User: The target is a DUF4279 domain-containing protein from Gammaproteobacteria.

Target sequence: MQSYEIDDHYATCTGTYATLRITSESMDPDAISALIGCEPTRSFKKGEQRTKRSDVNNRFYPRHGWFYSTKDLSESRDCRRHLEILLARPLKDAGGLEGLRDRGCEMSVAIMYGYTQGGPTISPDQMRGLADAGVEVWWDLYHEPEIQGDESGCC

Starting minibinder: MSLQEQMEAKKAKFEDLADQAREVLDELIGTEKGAQFKKRLSDLQRDFRKLLVRFEKGGPKMKKKALKGMQKVIKKLEEMIDDLEDVADQ

Folding the sequences together gives this model.
């Protein structure tokens, strides 16, 4: 097969998405957005209280966080669709990303991928794009056996 | 609420909590503690799936027992998220 045809209904994938993570002790989320020309899907400032859970209100973020996740942007079961989104949006400005690294930001891409067999596919152009962006990829893989009930009841 | 509606509600809650756990796990990308929590999450997801199968295959008494089990797994996931946030905030 010569072309990398995306299949949004990839049969062995049970769900997938990709997230760019940027953290900093000193550079707040608004400054990060300005430098790379992209707004996050989730952000928080150092010292802000965690408020997502109503029963846990005494926790404070120890550093600035900036995240761009494809989870609510696409339901595709092909991780290449999710990488396409990241590469077109938060990862499009390699100079801006280098500027973040120069200012001490830590960054990486996490690919969440659930599967019954095999694993995620990445195209050569996407490998090049990730390398040009200068980001590490963390693989967050969840193997879910095909035979339900005998070996596991994983969600 | 019917047993089926109760099951669907618990499934939706578990999935929402699992998504919340993954958001905090994103903060711990590349750490050994993050990997340990990933395994705890995977184990809880496996346990919950087994209970869904038990619910689907069982009669009314077994369905009620499965619902109780689902609630216990949900509580374990809530506890895990507390632990995870403790680590993320260090």
């Amino acid at each position: 097969m010569q072309s990398y045809e995306i299949d949004d209904h990839y049969a062995t994938c049970t769900g997938t998405y990709a997230t760019l993570r940027i953290t900093s002790e000193s550079m707040d989320p608004d400054a990060i957005s300005a430098l790379i020309g992209c707004e996050p899907t989730r952000s928080f400032k150092k010292g802000e209280q965690r408020t997502k859970r109503s029963d846990v209100n005494n926790r404070f973020y120890p550093r600035h966080g900036w995240f761009y996740s494809t989870k609510d942007l696409s339901e595709s079961r092909d991780c290449r669709r999710h990488l396409e989104i990241l590469l077109a949006r938060p990862l499009k400005d390699a100079g801006g990303l280098e500027g973040l690294r120069d200012r001490g930001c830590e960054m990486s891409v996490a690919i969440m991928y659930g599967y019954t067999q095999g694993g995620p596919t990445i195209s050569p152009d996407q490998m090049r794009g990730l390398a040009d962006a200068g980001v590490e990829v963390w693989w967050d893989l969840y193997h879910e056996p095909e035979i339900q009930g005998d070996e596991s009841g994983c969600c | 609420m019917s047993l089926q509606e109760q099951m669907e509600a618990k499934k939706a809650k578990f999935e929402d909590l699992a998504d919340q756990a993954r958001e905090v796990l994103d903060e711990l990308i590349g750490t050994e503690k993050g990997a340990q929590f990933k395994k705890r999450l995977s184990d809880l997801q496996r346990d919950f799936r087994k209970l869904l199968v038990r619910f689907e295959k069982g009669g009314p008494k077994m369905k009620k027992k499965a619902l109780k089990g689902m609630q216990k797994v949900i509580k374990k996931l809530e506890e895990m998220i507390d632990d995870l946030e403790d680590v993320a905030d260090q």

Expert: All structures and binding effects discussed here are predicted, and none is measured.

User: What does D to K at binder position 89 do?

Expert: It is predicted to destabilize the complex. D89, on helix 3, forms a salt bridge with the target's R50. Lysine probably turns that attraction into repulsion, and the candidate has no reliable bound pose. The starting design remains the template, the best design so far.

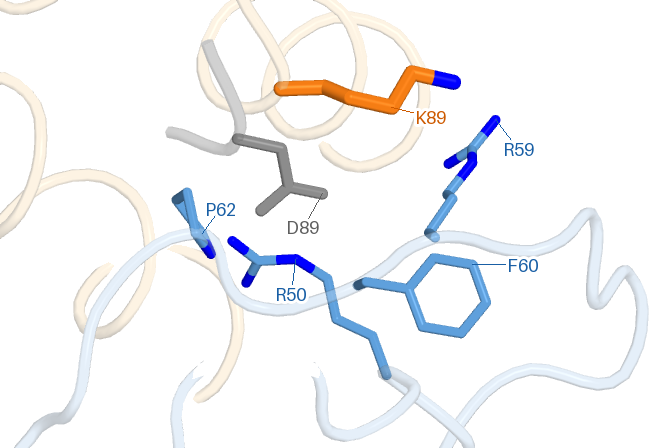
D to K at position 89, with the old side chain gray, the new one orange, and target residues R50, R59, F60 and P62 blue. The close-ups each come from a single predicted structure, whose polar contacts are dashed; a bond that most other predictions lack is treated as absent in the text.

User: And E to V at position 85?

Expert: Computed binding holds about level. Valine keeps this helix 3 site against the target's R50 and R59 but gives up glutamate's salt bridges to R53 and R59. The binder shifts, and its E23 loses a bridge to target K52. The contacts don't explain why these losses cost so little.

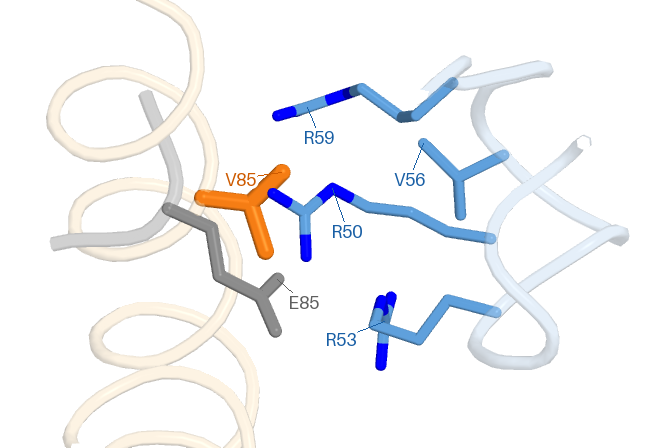
E to V at position 85, beside target R50, R53 and R59.

User: What about E to N at position 27?

Expert: That is a large predicted loss. From helix 1, E27 pairs with the target's R42 and R50, rests against F44 and F67, and makes a backbone hydrogen bond with R21. Asparagine, shorter and neutral, probably cannot sustain this network, and the binder's placement becomes uncertain.

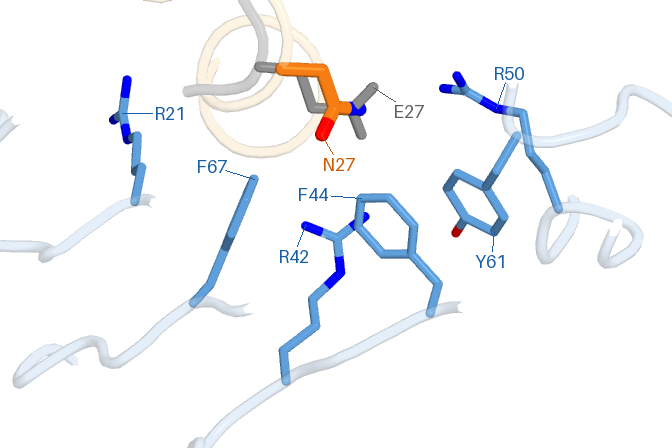
E to N at position 27, among target R21, R42, F44, R50 and F67.

User: How does I to T at position 29 fare?

Expert: Expected affinity is essentially unchanged. In the loop after helix 1, I29 lies against the target's R21, A110 and W138. The smaller threonine retains only W138, which suggests that isoleucine's other contacts add little.

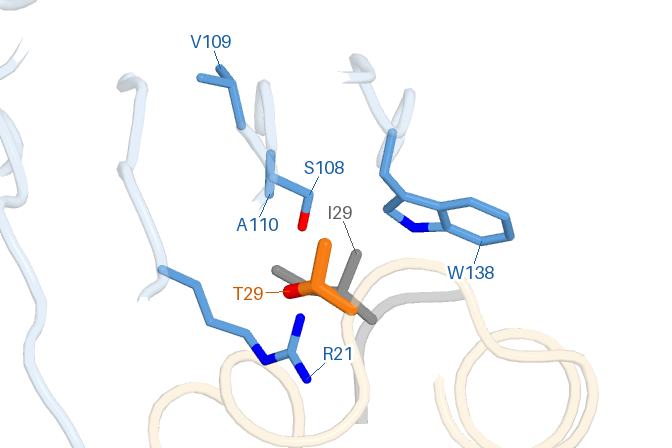
I to T at position 29, near target R21, A110 and W138.

User: What happens with E to D at position 27?

Expert: Computed binding goes down sharply, and no dependable pose emerges. Aspartate keeps the negative charge but is a methylene shorter. In this template, then, charge alone seems insufficient: the side chain probably needs glutamate's reach to meet the target's R42 and R50.

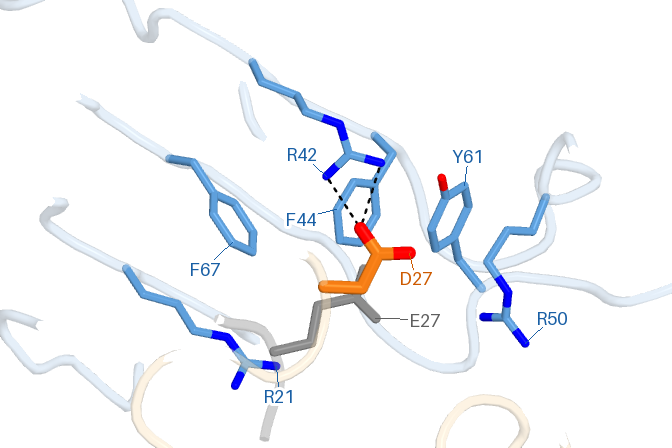
E to D at position 27, with target R21, R42, F44, R50 and F67.

User: And I to W at position 81?

Expert: The candidate is predicted to bind about as tightly as the template. Like isoleucine, tryptophan leans from helix 3 onto the target's R53, and the binder's E85 adds a backbone hydrogen bond with target R59. The site seems to have room for a large ring without rewarding it.

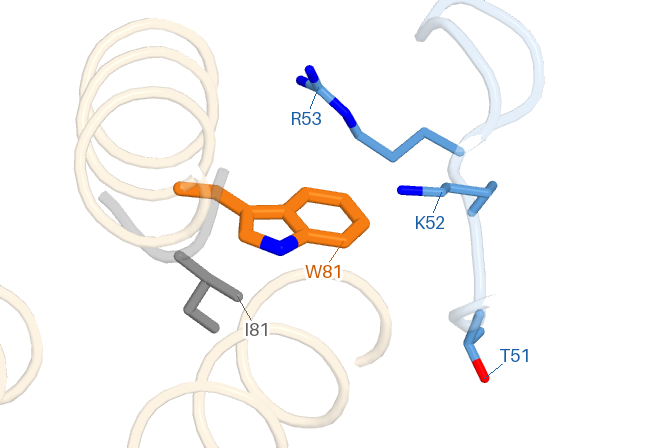
I to W at position 81, alongside target T51, K52 and R53.

User: What about I to Q at position 81?

Expert: Predicted stability stays much the same. Glutamine also lies against the target's R53, so a polar side chain can apparently stand in here. The starting design is still the template.

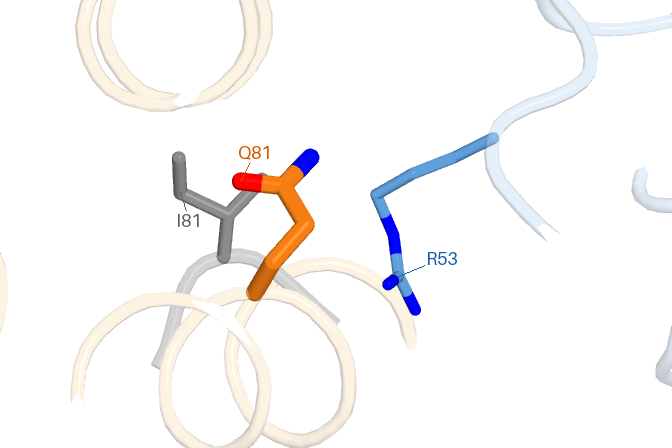
I to Q at position 81, next to target R53.

User: What does I to R at position 29 do?

Expert: This replacement is predicted to stabilize the complex. Arginine keeps the loop's contact with target W138 and trades those with R21 and A110 for a hydrogen bond to S108. Its long stem and polar tip plausibly suit these aromatic and hydroxyl neighbors.

The pose also shifts. Binder D19 and Q20 gain hydrogen bonds to target Y17 and R53, respectively. Binder E23 settles against target F67, losing its backbone hydrogen bond with R42 and its bridge to K52, while binder E27 loses its bridge to R42. The benefit may come from this whole rearrangement. The candidate becomes the template.

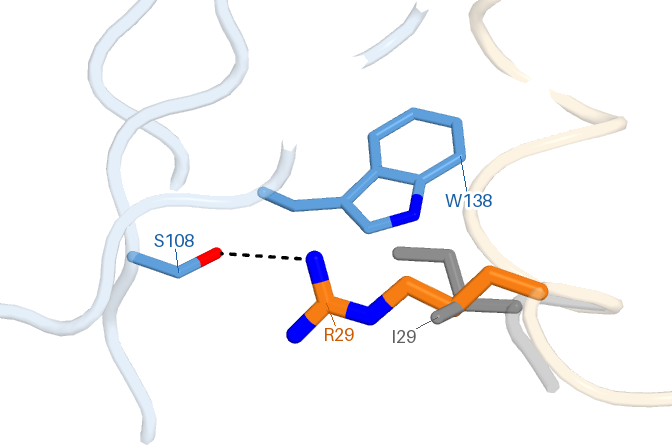
I to R at position 29, with the old binder laid onto the new pose near target S108 and W138.

User: How about V to W at position 24?

Expert: It is expected to reduce affinity. V24, on helix 1, only grazes the target's R50. Tryptophan presses against that arginine, but the salt bridge from binder D89 to R50 disappears. The ring seems to displace a more useful interaction, so valine stays.

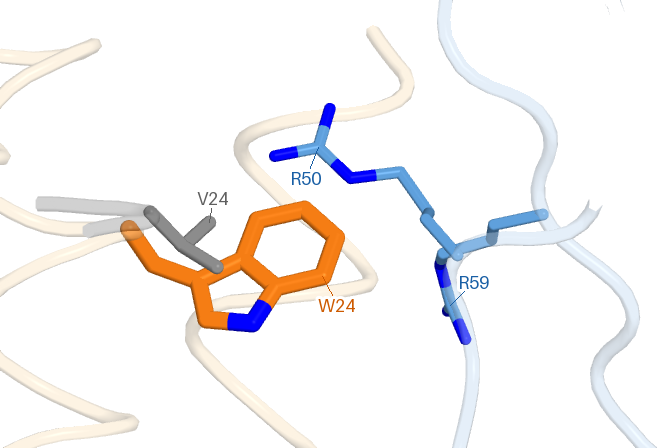
V to W at position 24, near target R50 and R59.

User: And I to L at position 81?

Expert: Computed binding goes up. Both isomers contact the target's R53, and binder Q20 loses its hydrogen bond to that residue, so the contacts offer no clear explanation. Leucine generally favors helices more than the beta-branched isoleucine does, which may help. L81 joins R29 in the template.

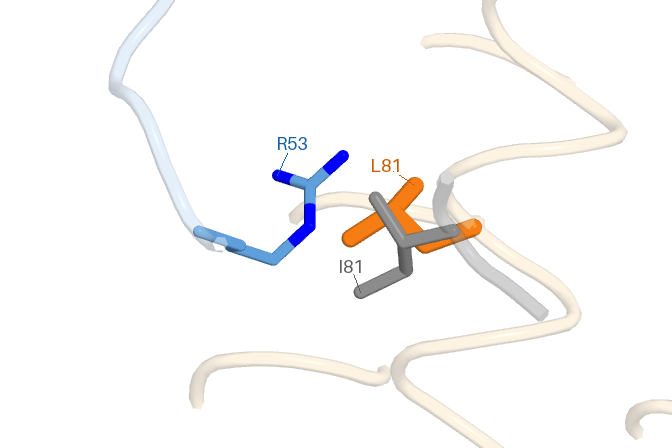
I to L at position 81, beside target R53.

User: What comes of E to Y at position 23?

Expert: The candidate is predicted to bind more weakly. Tyrosine preserves this helix 1 site's packing against target R42 and F67, but loses the salt bridge to R42 and the backbone hydrogen bond with R21. Binder R22 also loses its hydrogen bond to target Y17. Aromatic bulk apparently cannot make up for those polar interactions.

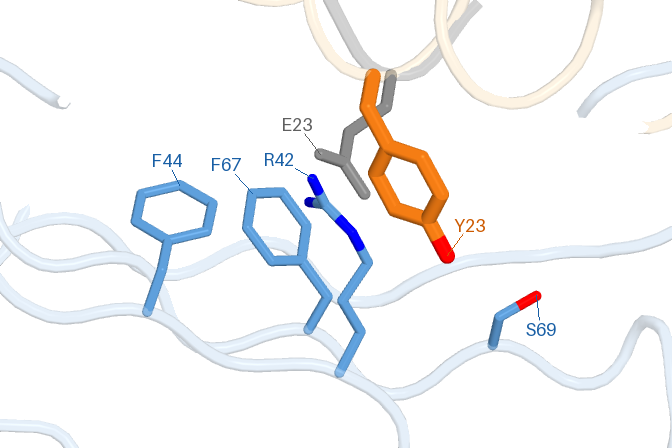
E to Y at position 23, among target R42, F44, F67 and S69.

User: What about E to Q at position 85?

Expert: It brings a predicted loss. In this template, E85 forms salt bridges with the target's R50, R53 and R59, whereas neutral glutamine merely rests against R59. Nearby, binder L81 parts from target R53, and binder D82 leaves R59 and sits near the like-charged target D55. The charge may help seat helix 3, though it cannot be essential everywhere, since valine is tolerated in the starting design.

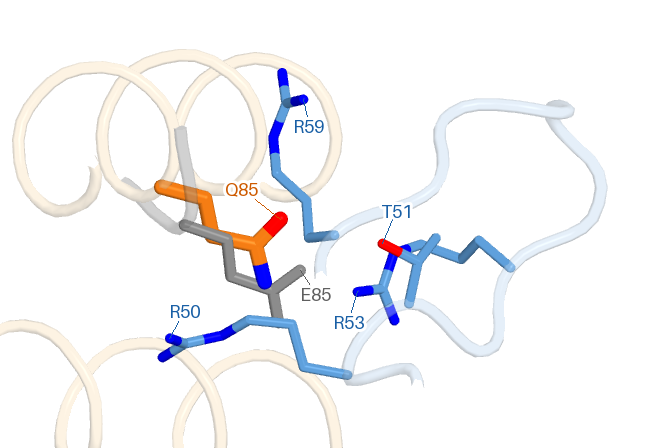
E to Q at position 85, with target R50, R53 and R59.

User: How does D to F at position 26 fare?

Expert: It is expected to enhance affinity. D26, on helix 1, touches the target's R21 and W138 and forms a salt bridge with R21, but it also sits close to the negative D140. Phenylalanine gives up the bridge and spreads across R21, S108, A110 and W138 on the target's strands. Covering that surface and removing the repulsion probably outweigh the lost pairing. Elsewhere, binder K38 gains a hydrogen bond to target Y142, while binder R22 loses its bond to Y17. F26 is carried into the template.

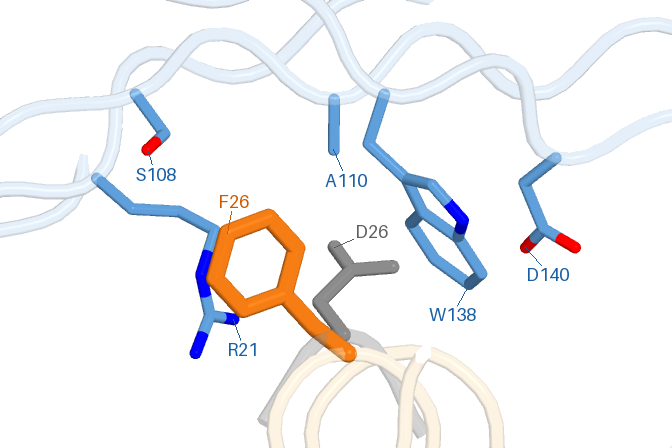
D to F at position 26, among target R21, S108, A110, W138 and D140.

User: What does E to N at position 27 do on this template?

Expert: Computed binding hardly moves. Here E27 pairs with the target's R21 and R63, rather than R42 and R50. Asparagine still hydrogen bonds to R21, although binder E23 no longer lies against target R42. The same replacement is a large predicted loss in the starting design, so the altered pose and surrounding replacements may have eased the dependence on glutamate. The template keeps E27.

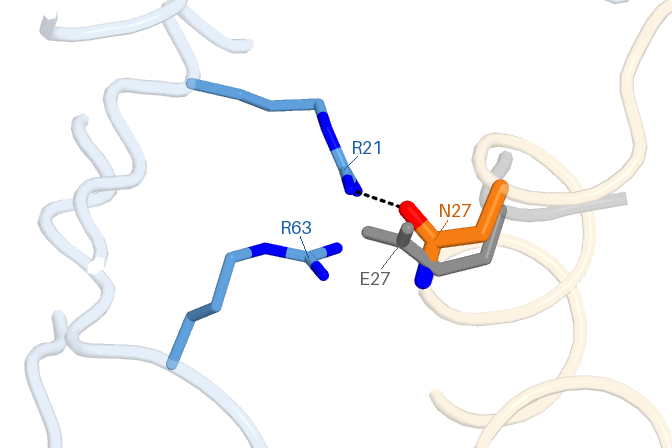
E to N at position 27, near target R21 and R63.

User: And L to P at position 81?

Expert: The replacement is predicted to destabilize the complex. Proline loses leucine's hold on target R53 and finds no lasting contact of its own. Lacking a backbone amide hydrogen, it probably distorts helix 3. Helix 1 changes too: E23 loses its backbone hydrogen bond with target R21 and its packing against R42, and E27 loses its bridge to R21. A new bridge from binder R22 to target D140 apparently does not compensate.

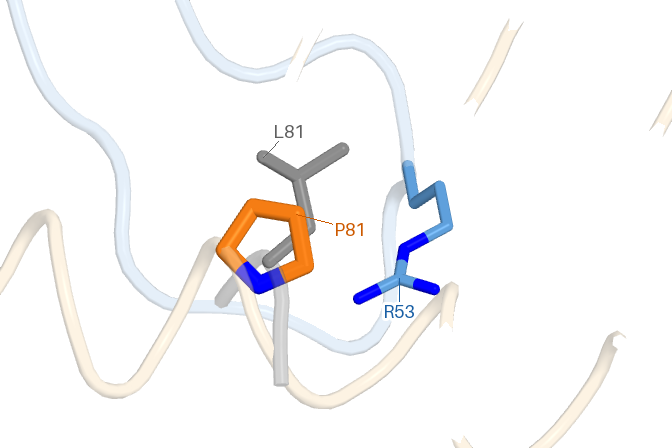
L to P at position 81, beside target R53.

User: Which design comes out best overall?

Expert: The one combining I to R at position 29, I to L at position 81 and D to F at position 26. It is predicted to bind far more tightly than the start, with a confidently modelled interface.

Its sequence: MSLQEQMEAKKAKFEDLADQAREVLFELRGTEKGAQFKKRLSDLQRDFRKLLVRFEKGGPKMKKKALKGMQKVIKKLEEMLDDLEDVADQ

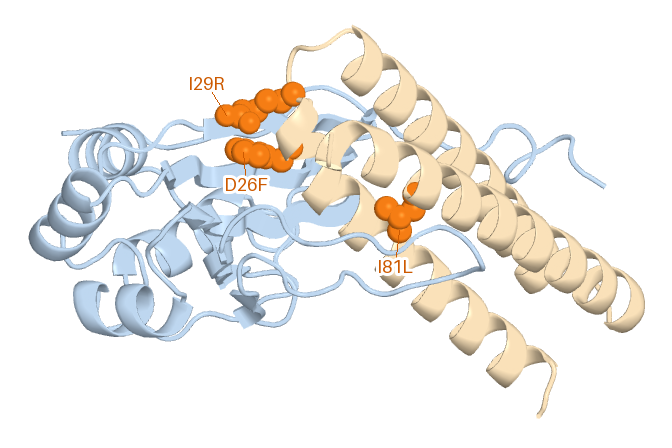
The whole final complex, with the target pale blue, the binder pale orange, and side chains that differ from the start as orange spheres.

User: What does this target want from a binder?

Expert: The predictions favor an acidic face on helix 3, with D82, E85, D86 and D89 meeting the target's loop arginines R50, R53 and R59, and leucine at position 81 against R53.

Across the target's strands, they favor an aromatic residue at binder position 26, covering A110 and W138. Arginine at 29 also lies against W138, though its hydrogen bond to S108 is absent from the final model. Glutamate at 23 pairs with target R42, and glutamate at 27 with R21 and R63. Binder D19 meets target Y17 and K71, while on helix 2, K38 engages target D140 and Y142 and R49 pairs with E144, but no candidate tests those positions.

The predictions disfavor lysine at binder position 89, glutamine at 85, tyrosine at 23, tryptophan at 24 and proline at 81. Shortening E27 is very costly in the starting design, yet asparagine is tolerated in the final one, so glutamate is the safer choice, and each replacement is best judged in the template that carries it.